# Reshaping an antibody Fv against a Hyalangium cytochrome c domain

The target is a cytochrome c domain-containing protein from Hyalangium, and the sequence may be one domain of it: MSPWLKSLLGAFAGASLLLSACGGGEDTQTKCPTSGTSLSYQNFGQSFMSVYCTRCHNSALSGSERHGAPGDLNFNTMEGIHAEAKEIDKQSGASATVTNESMPPDGEKPSVEDRRKLSEWLACGAP

The starting binder is an antibody Fv: VH: QVQLVQSGAEVKKPGSSVKVSCKASGYTSTGSFVHWVRQAPGQGLEWIGYIVPVLDRTEYNQKFKDKATITADESTNTAYMELSSLRSEDTAVYYCARQDNIIDYWGQGTLVTVSS VL: DIQMTQSPSTLSASVGDRVTITCSASSSEGSVHWYQQKPGKAPKLLIYTASKLQSGVPARFSGSGSGTEFTLTISSLQPDDFATYYCHQNYNLRLTFGQGTKVEVK

This is the structural model for those sequences.
Amino acid sequence: MSPWLKSLLGAFAGASLLLSACGGGEDTQTKCPTSGTSLSYQNFGQSFMSVYCTRCHNSALSGSERHGAPGDLNFNTMEGIHAEAKEIDKQSGASATVTNESMPPDGEKPSVEDRRKLSEWLACGAP
Amino acid sequence: QVQLVQSGAEVKKPGSSVKVSCKASGYTSTGSFVHWVRQAPGQGLEWIGYIVPVLDRTEYNQKFKDKATITADESTNTAYMELSSLRSEDTAVYYCARQDNIIDYWGQGTLVTVSS
Amino acid sequence: DIQMTQSPSTLSASVGDRVTITCSASSSEGSVHWYQQKPGKAPKLLIYTASKLQSGVPARFSGSGSGTEFTLTISSLQPDDFATYYCHQNYNLRLTFGQGTKVEVK
Repeated sequence: MSPWLKSLLGAFAGASLLLSACGGGEDTQTKCPTSGTSLSYQNFGQSFMSVYCTRCHNSALSGSERHGAPGDLNFNTMEGIHAEAKEIDKQSGASATVTNESMPPDGEKPSVEDRRKLSEWLACGAP
Repeated sequence: QVQLVQSGAEVKKPGSSVKVSCKASGYTSTGSFVHWVRQAPGQGLEWIGYIVPVLDRTEYNQKFKDKATITADESTNTAYMELSSLRSEDTAVYYCARQDNIIDYWGQGTLVTVSS
Repeated sequence: DIQMTQSPSTLSASVGDRVTITCSASSSEGSVHWYQQKPGKAPKLLIYTASKLQSGVPARFSGSGSGTEFTLTISSLQPDDFATYYCHQNYNLRLTFGQGTKVEVK
């Protein structure tokens, strides 16, 4: 094999692994069930965000209280959740074939079942 | 507007148990996400634990892990805290407090007196 | 868990006085909030996230501080302000409270 071809194979393999391993999470491809969802902000989403997300992602927090969370990512409001629904799914959601565990980065973590509920709720428009 | 209404005062003997209730009414969060906090006579506030029924999640202050059992009934928007093996130092006012983005709704408190 | 150390334990003051209560946190990870409690009543939220005034709370109450050091100030004490005050934090939903400061009539 030529030295150039070995270099291409190495770079391609390395780049593929890095993109797969280190990229953001995957879209779970969760579809809203045709019957809709019984999940709502009131009965699920607010509690989920309060336990796992808003210790950092809260519009009332500033500076070091945010633990590095970007200032415009706030999940203590439905507006903030709706604006970032796809990204929340990629960081924290789950399906039968995908489990996104990038968020929360530490502390208590949601079960896979609750991550699937999160993805369903978001897929239905986060009512 | 949210109201948290707790069960009435209890007088108990050492070694017995007590179950305090906290019912939410008014503006609805249908999750009964509440904290339990106690205040012994002349003392400060001390966190016992919380429950989030929709997430099947209960957390305790380690001090109370073997003393308190926190449960909830989502159908009635009621949280419960049971204290076991009561001792005189368990005499306190017990509060429930609702967790939203901040904690600004408290029950009226339930006095539990443990005396021989 | 984050420990909250509050001082003074008791403060004697007269109507019109400026009252200052301090609170020290063992780490800077949590939001700090202030409660007022009167005898026989549940705590009432005054200040959240160090400096934000809760709705319906008089403007004579203010909060300041960051990191691990926080202050509650009553600019001109009124008769209704004789009460016990607690600082508190809820990082990771694990609540801790300062020991309380009783503000009483001089």

Residues are numbered sequentially along each chain, not by an antibody scheme. Every structure and binding effect described here is a computed prediction, not a measurement.

The site combines a helical stretch of the target with neighboring loops. Heavy-chain Phe33, Val52, Val54 and Leu55 and light-chain Leu93 cover a largely hydrophobic patch around target Phe44, Phe48 and Val51. Heavy-chain Arg57 forms a salt bridge with target Glu108, while the light chain also reaches target Ala60 and His67. Each mutant is compared with the parent sequence, the best design up to that point.

## Mutant 1: heavy-chain Gln99 to Tyr; light-chain Ala50 to Thr

Neither original residue touches the target consistently. Predicted affinity increases, and this mutant becomes the parent sequence. Tyr99 rests against target Ser50, and Thr50 hydrogen-bonds to target Glu65 through a hydroxyl that alanine lacks. Heavy-chain Asp100 and Asn101 also gain hydrogen bonds, to target Gln46 and Thr54. Either mutation could be responsible.

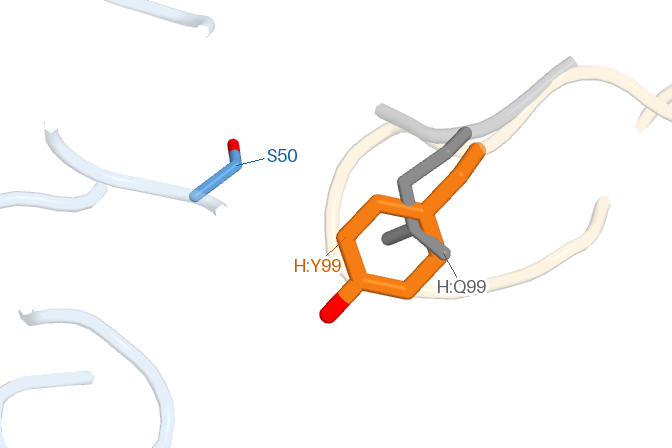
Heavy-chain Gln99 to Tyr beside target Ser50, with the old side chain gray, the new one orange and the target blue. Dashes in these pictures mark polar contacts in a single prediction; some don't hold up in repeat predictions, and the text doesn't count them.

## Mutant 2: heavy-chain Val34 to Ile, Val54 to Gly; light-chain Leu93 to Ile

Val54 lies against target Asn43 and Phe44, Leu93 meets target Val51, and Val34 has no stable contact. The mutant ranks far lower, and no reliable complex emerges. Removing the Val54 side chain may cost packing in this background, but that mutation is not isolated.

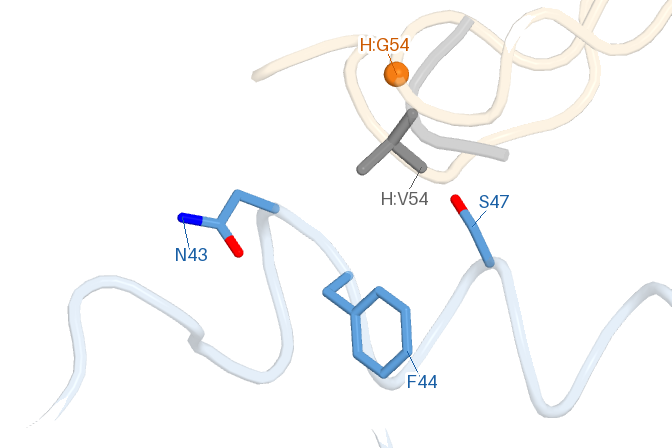
Heavy-chain Val54 to Gly, overlaid on the parent pose near target Asn43, Phe44 and Ser47.

## Mutant 3: heavy-chain Ser32 to Asn, Val54 to Gly

Ser32, in CDR-H1, makes no lasting contact, while Val54 covers target Asn43 and Phe44. The calculation strongly disfavors the pair, again without a trustworthy pose. Gly54 is common to both setbacks, suggesting that these partner mutations cannot make up for the missing valine.

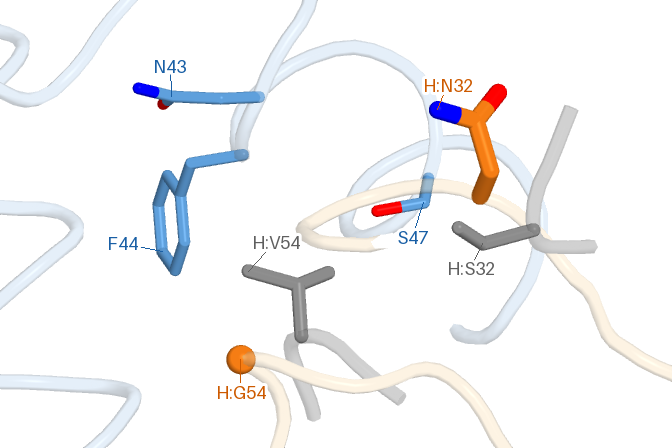
Heavy-chain Val54 to Gly and Ser32 to Asn near target Asn43, Phe44 and Ser47.

## Mutant 4: heavy-chain Ser32 to Asn, Phe33 to Ile

The Phe33 ring sits on target Ser50 and Val51, next to the unengaged Ser32. This is a poorer predicted binder. Ile33 keeps Ser50 but loses Val51, and Asn32 only grazes target Ser47, probably too little compensation for the lost packing.

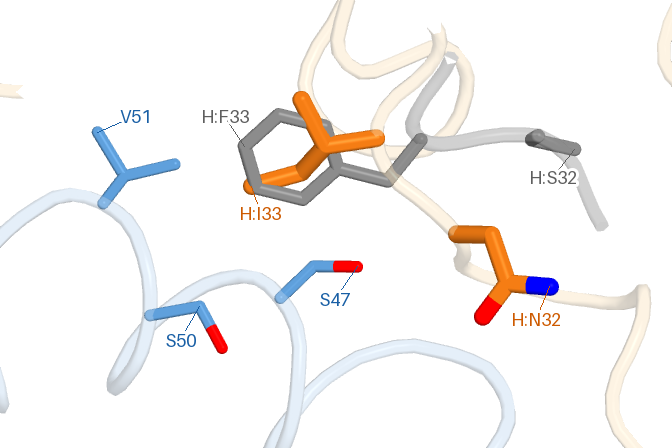
Heavy-chain Phe33 to Ile and Ser32 to Asn beside target Ser47, Ser50 and Val51.

## Mutant 5: heavy-chain Phe33 to Tyr; light-chain Ser31 to Asp, Tyr91 to Pro

Phe33 covers target Ser50 and Val51, Ser31 brushes target Leu61 and Glu65, and Tyr91 leans on target Arg55 and His67. Predicted affinity decreases sharply, and the pose is uncertain. Asp31 might repel Glu65, while proline removes an aromatic surface and constrains the CDR-L3 backbone.

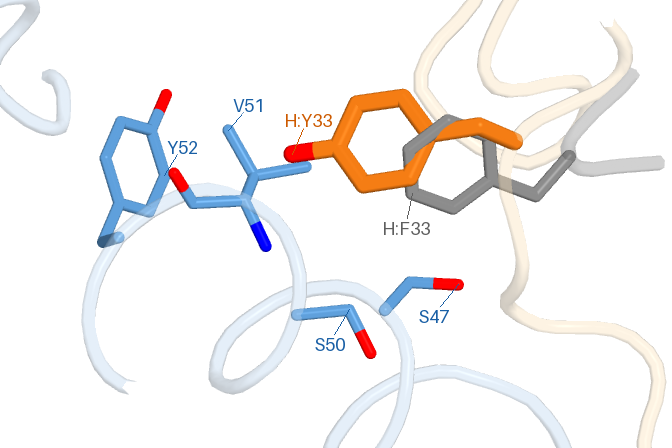
Heavy-chain Phe33 to Tyr, overlaid on the parent pose near target Ser47, Ser50, Val51 and Tyr52.

## Mutant 6: heavy-chain Gly31 to Leu, Ser32 to Asn, Phe33 to Ile, Val54 to Gly

Gly31 and Ser32 lack steady contacts, Phe33 meets target Ser50 and Val51, and Val54 meets target Asn43 and Phe44. The combination is expected to enhance affinity and becomes the parent sequence.

Asn32 now packs against target Gln46 and hydrogen-bonds to Ser47 and Ser50, its amide suiting these polar helix residues. Ile33 retains both contacts of the phenylalanine, Gly54 touches the target only lightly, and Leu31 has no stable partner. Light-chain Lys52 gains a salt bridge with target Glu65.

Three of these mutations appeared in lower-ranking mutants, so context matters. Smaller side chains at 33 and 54 may together let CDR-H1 settle against the helix, perhaps helped by Leu31 reshaping the loop.

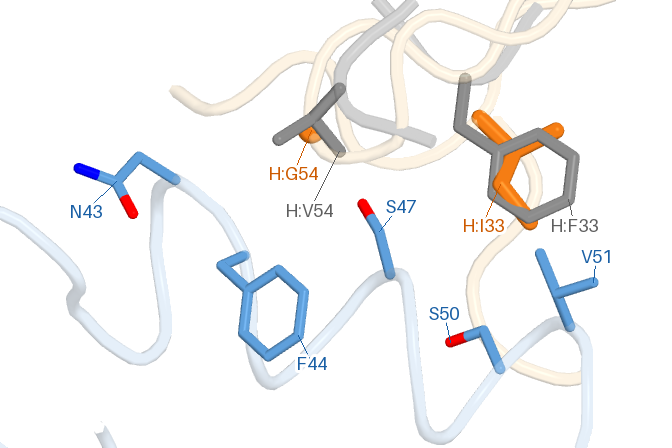
Heavy-chain Val54 to Gly and Phe33 to Ile with target Asn43, Phe44, Ser47, Ser50 and Val51.

## Mutant 7: heavy-chain Thr30 to Ile, Arg57 to Glu, Asn101 to Lys; light-chain Leu93 to Arg

Thr30 hydrogen-bonds to target Gln46, Arg57 to target Tyr52, and Asn101 to target Thr54 and Asn58. Arg57 also pairs with target Glu108, and Leu93 touches target Val51. This mutant ranks much lower and yields no dependable pose. Plausible causes include an acid facing Glu108 and a charge placed against hydrophobic Val51.

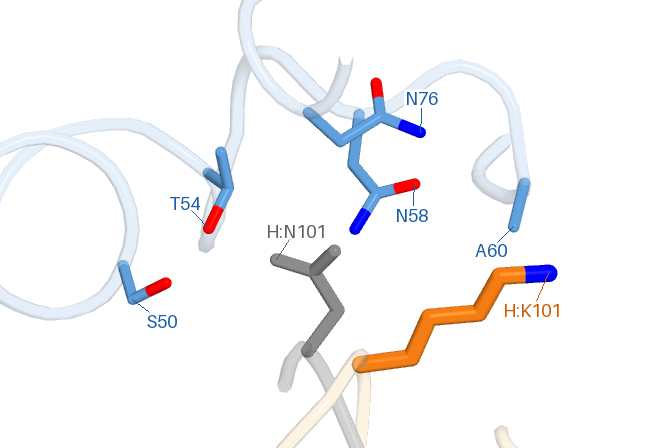
Heavy-chain Asn101 to Lys, overlaid on the parent pose near target Thr54, Asn58 and Asn76.

## Mutant 8: heavy-chain Leu55 to Ile, Asn101 to Tyr; light-chain Lys52 to Ile

Leu55 nestles among target Phe44, Ser47, Phe48, Val51 and Tyr52. Asn101 bonds to target Thr54 and Asn58, and Lys52 to target Glu65 and the Ala60 backbone. The mutations are expected to reduce affinity. Ile55 keeps most of the packing, but Tyr101 merely rests on Asn58 and Ala60, and Ile52 scarcely reaches Ala60. Losing several polar interactions at once probably contributes.

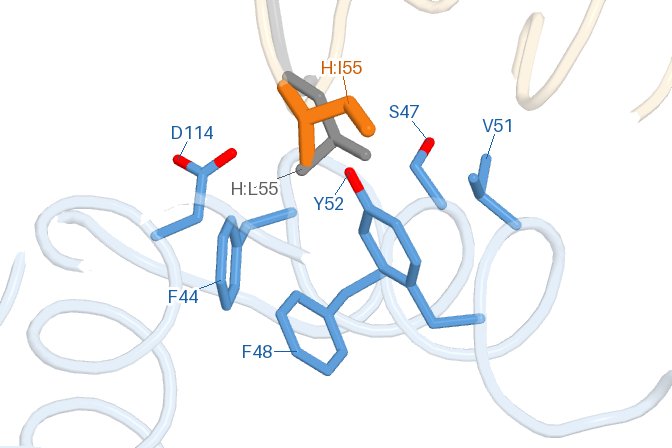
Heavy-chain Leu55 to Ile among target Phe44, Ser47, Phe48, Val51 and Tyr52.

## Mutant 9: heavy-chain Leu31 to Asp, Gly54 to Val, Tyr99 to Gln; light-chain Glu29 to Val

Gly54 skims target Asn43, Phe44 and Ser47, Tyr99 skims target Ser50, and Leu31 and Glu29 have no steady contacts. The result is a much poorer predicted binder. Val54 packs against Asn43, but Gln99 loses Ser50, and heavy-chain Asn32 and Ile33 lose contacts with the helix. Restored bulk at 54 may displace the remodeled CDR-H1, though Asp31 could also disturb it.

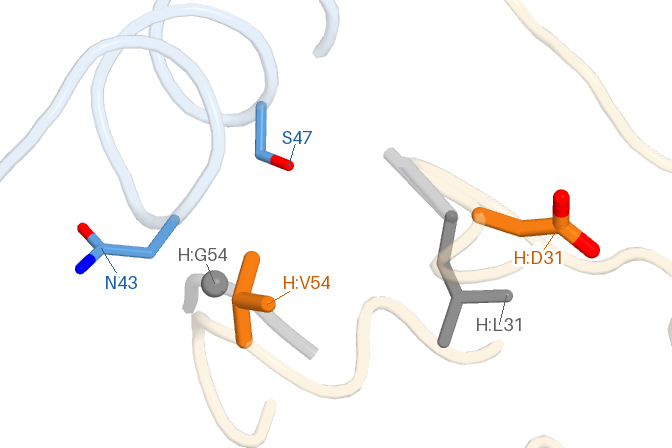
Heavy-chain Gly54 to Val and Leu31 to Asp near target Asn43 and Ser47.

## Mutant 10: heavy-chain Thr30 to Ser, Gly54 to Ala, Tyr99 to Ile, Asn101 to Leu

Thr30 contacts target Gln42 and Gln46, Asn101 bonds to target Thr54 and Asn58, and Gly54 and Tyr99 make only glancing contacts. Predicted affinity is essentially unchanged, so the parent sequence stays. Ser30 bonds to the Gln42 backbone, Ala54 sits much as glycine does, and Ile99 makes no steady contact. Leu101 packs against target Asn58 and Leu61, which may offset lost hydrogen bonds, including those from heavy-chain Asn32 to target Ser47.

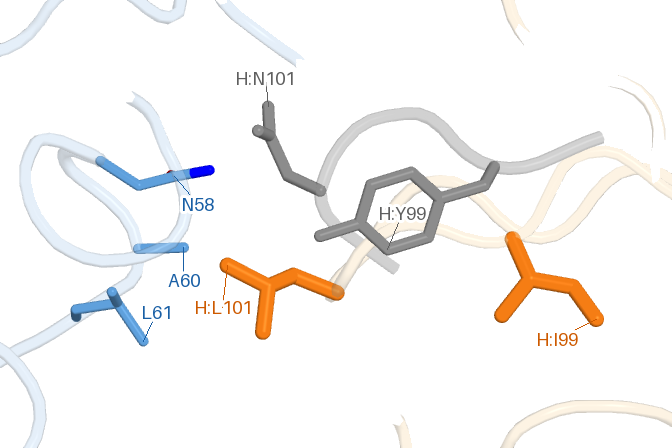
Heavy-chain Asn101 to Leu and Tyr99 to Ile near target Asn58, Ala60 and Leu61, with the parent overlaid on the new pose.

## Mutant 11: heavy-chain Val34 to Ile, Asp104 to Leu; light-chain Leu93 to Ile

Only Leu93 touches the target consistently, at Val51. The calculation favors this mutant, which becomes the parent sequence. Ile93 keeps that contact, while Ile34 and Leu104 make none. Heavy-chain Ile102 gains packing against target Asn58 and Leu61, and light-chain Thr50 regains its bond to target Glu65, although heavy-chain Asn32 loses some hydrogen bonding. The benefit may be indirect, through repositioning of CDR-H3.

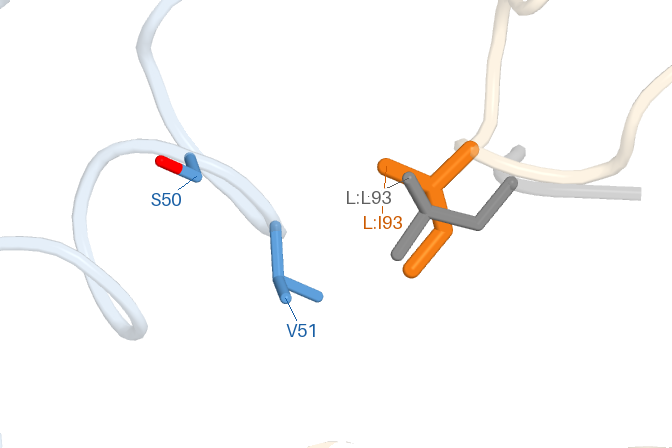
Light-chain Leu93 to Ile beside target Ser50 and Val51.

## Mutant 12: heavy-chain Asn32 to Thr, Asn101 to Thr; light-chain Glu29 to Asn

Asn32 hydrogen-bonds to target Ser47, Asn101 to target Asn58, and the Glu29 backbone to target His67. Predicted affinity decreases. Thr101 preserves its bond, but Thr32 only packs against target Gln46, and Asn29 loses His67. Hydrogen bonds from heavy-chain Asp100 and light-chain Thr50 also disappear, suggesting a generally weakened polar network.

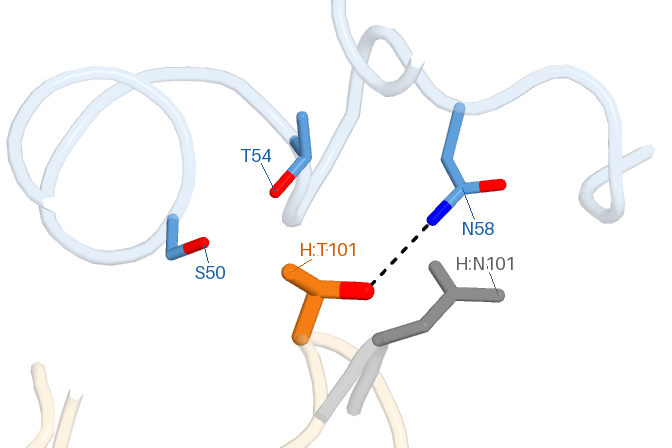
Heavy-chain Asn101 to Thr near target Ser50, Thr54 and Asn58, with the parent overlaid on the new pose.

## Mutant 13: heavy-chain Ile33 to Asn, Val52 to Ile

Ile33 lightly touches target Ser50 and Val51, and Val52 packs against Val51. The pair is strongly disfavored by the calculation. Asn33 loses contact, and Ile52 only brushes target Ser47 and Val51. Despite new hydrogen bonds elsewhere, the nonpolar cover over Val51 appears sensitive to polarity or shape.

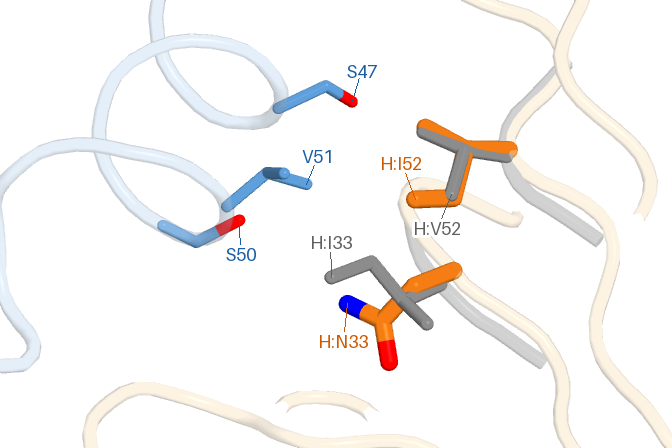
Heavy-chain Val52 to Ile and Ile33 to Asn near target Ser47, Ser50 and Val51.

## Mutant 14: heavy-chain Asn101 to His, Ile102 to Val; light-chain Tyr91 to Ala

Asn101 bonds to target Asn58, Ile102 lies against target Asn58 and Leu61, and Tyr91 rests on target Arg55. A large decrease in affinity is predicted. His101 contacts target Asn76 instead, Val102 loses Leu61, and Ala91 hardly reaches Arg55. Together the mutations probably loosen the hold on this target loop.

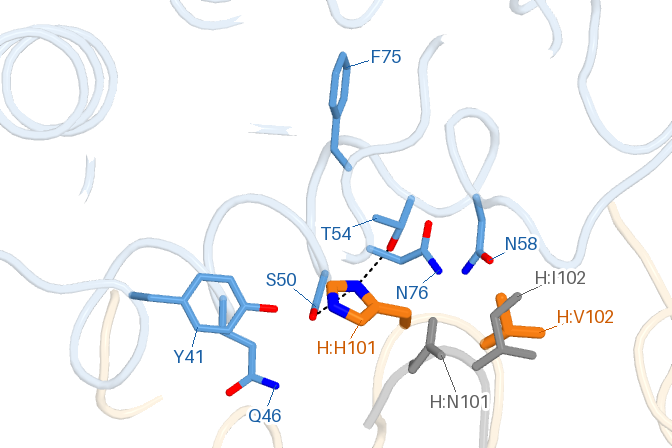
Heavy-chain Asn101 to His and Ile102 to Val near target Thr54, Asn58 and Asn76.

## Mutant 15: heavy-chain Leu31 to His, Asn32 to Ser

Leu31 has no stable contact, whereas Asn32 packs against target Gln46 and bonds to Ser47. The mutant ranks far lower. His31 gains contacts with target Gln42, Asn43 and Ser47, but Ser32 only grazes Ser47, and heavy-chain Tyr99 and Asp100 lose their hold on the helix. The new contacts may come at the price of a shifted fit.

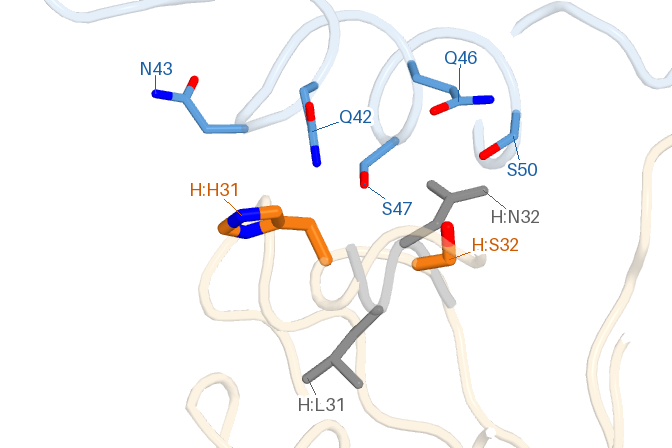
Heavy-chain Asn32 to Ser and Leu31 to His near target Gln42, Asn43, Gln46 and Ser47.

## The resulting design

The best design is mutant 11, which also carries the mutations of mutants 1 and 6: VH: QVQLVQSGAEVKKPGSSVKVSCKASGYTSTLNIIHWVRQAPGQGLEWIGYIVPGLDRTEYNQKFKDKATITADESTNTAYMELSSLRSEDTAVYYCARYDNIILYWGQGTLVTVSS VL: DIQMTQSPSTLSASVGDRVTITCSASSSEGSVHWYQQKPGKAPKLLIYTTSKLQSGVPARFSGSGSGTEFTLTISSLQPDDFATYYCHQNYNIRLTFGQGTKVEVK

It ranks far higher than the starting Fv, and its interface is predicted with confidence.

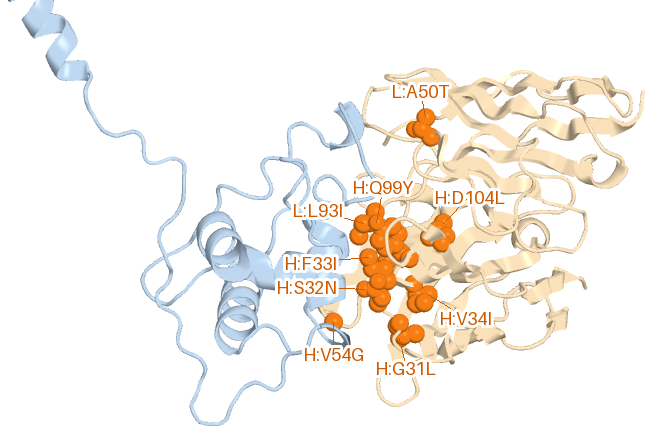
The final complex, with the target pale blue, the binder pale orange and side chains that differ from the start as orange spheres.

## What the predictions favor at this site

The predictions favor aliphatic side chains over target Phe44, Phe48 and Val51, supplied by heavy-chain Val52 and Leu55 and light-chain Ile93, with heavy-chain Ile33 alongside. Target Gln46, Ser47 and Ser50 suit heavy-chain Asp100, Asn32 and Tyr99, respectively. With this CDR-H1, heavy-chain position 54 seems best kept small, as glycine or alanine.

On the target loops, heavy-chain Asn101 bonds to Asn58, although leucine appears tolerable there. Heavy-chain Ile102 covers target Leu61, and light-chain Tyr91 lays its ring against target Arg55. The target's acids suit complementary partners: heavy-chain Arg57 for Glu108, and light-chain Thr50, with Lys52 nearby, for Glu65.

The calculation tends to disfavor acids facing those glutamates, polar or charged replacements beside target Val51, and trimming heavy-chain Asn32 and Ile102 or light-chain Tyr91. Because every mutant combines mutations, these preferences are inferences that depend on the surrounding sequence.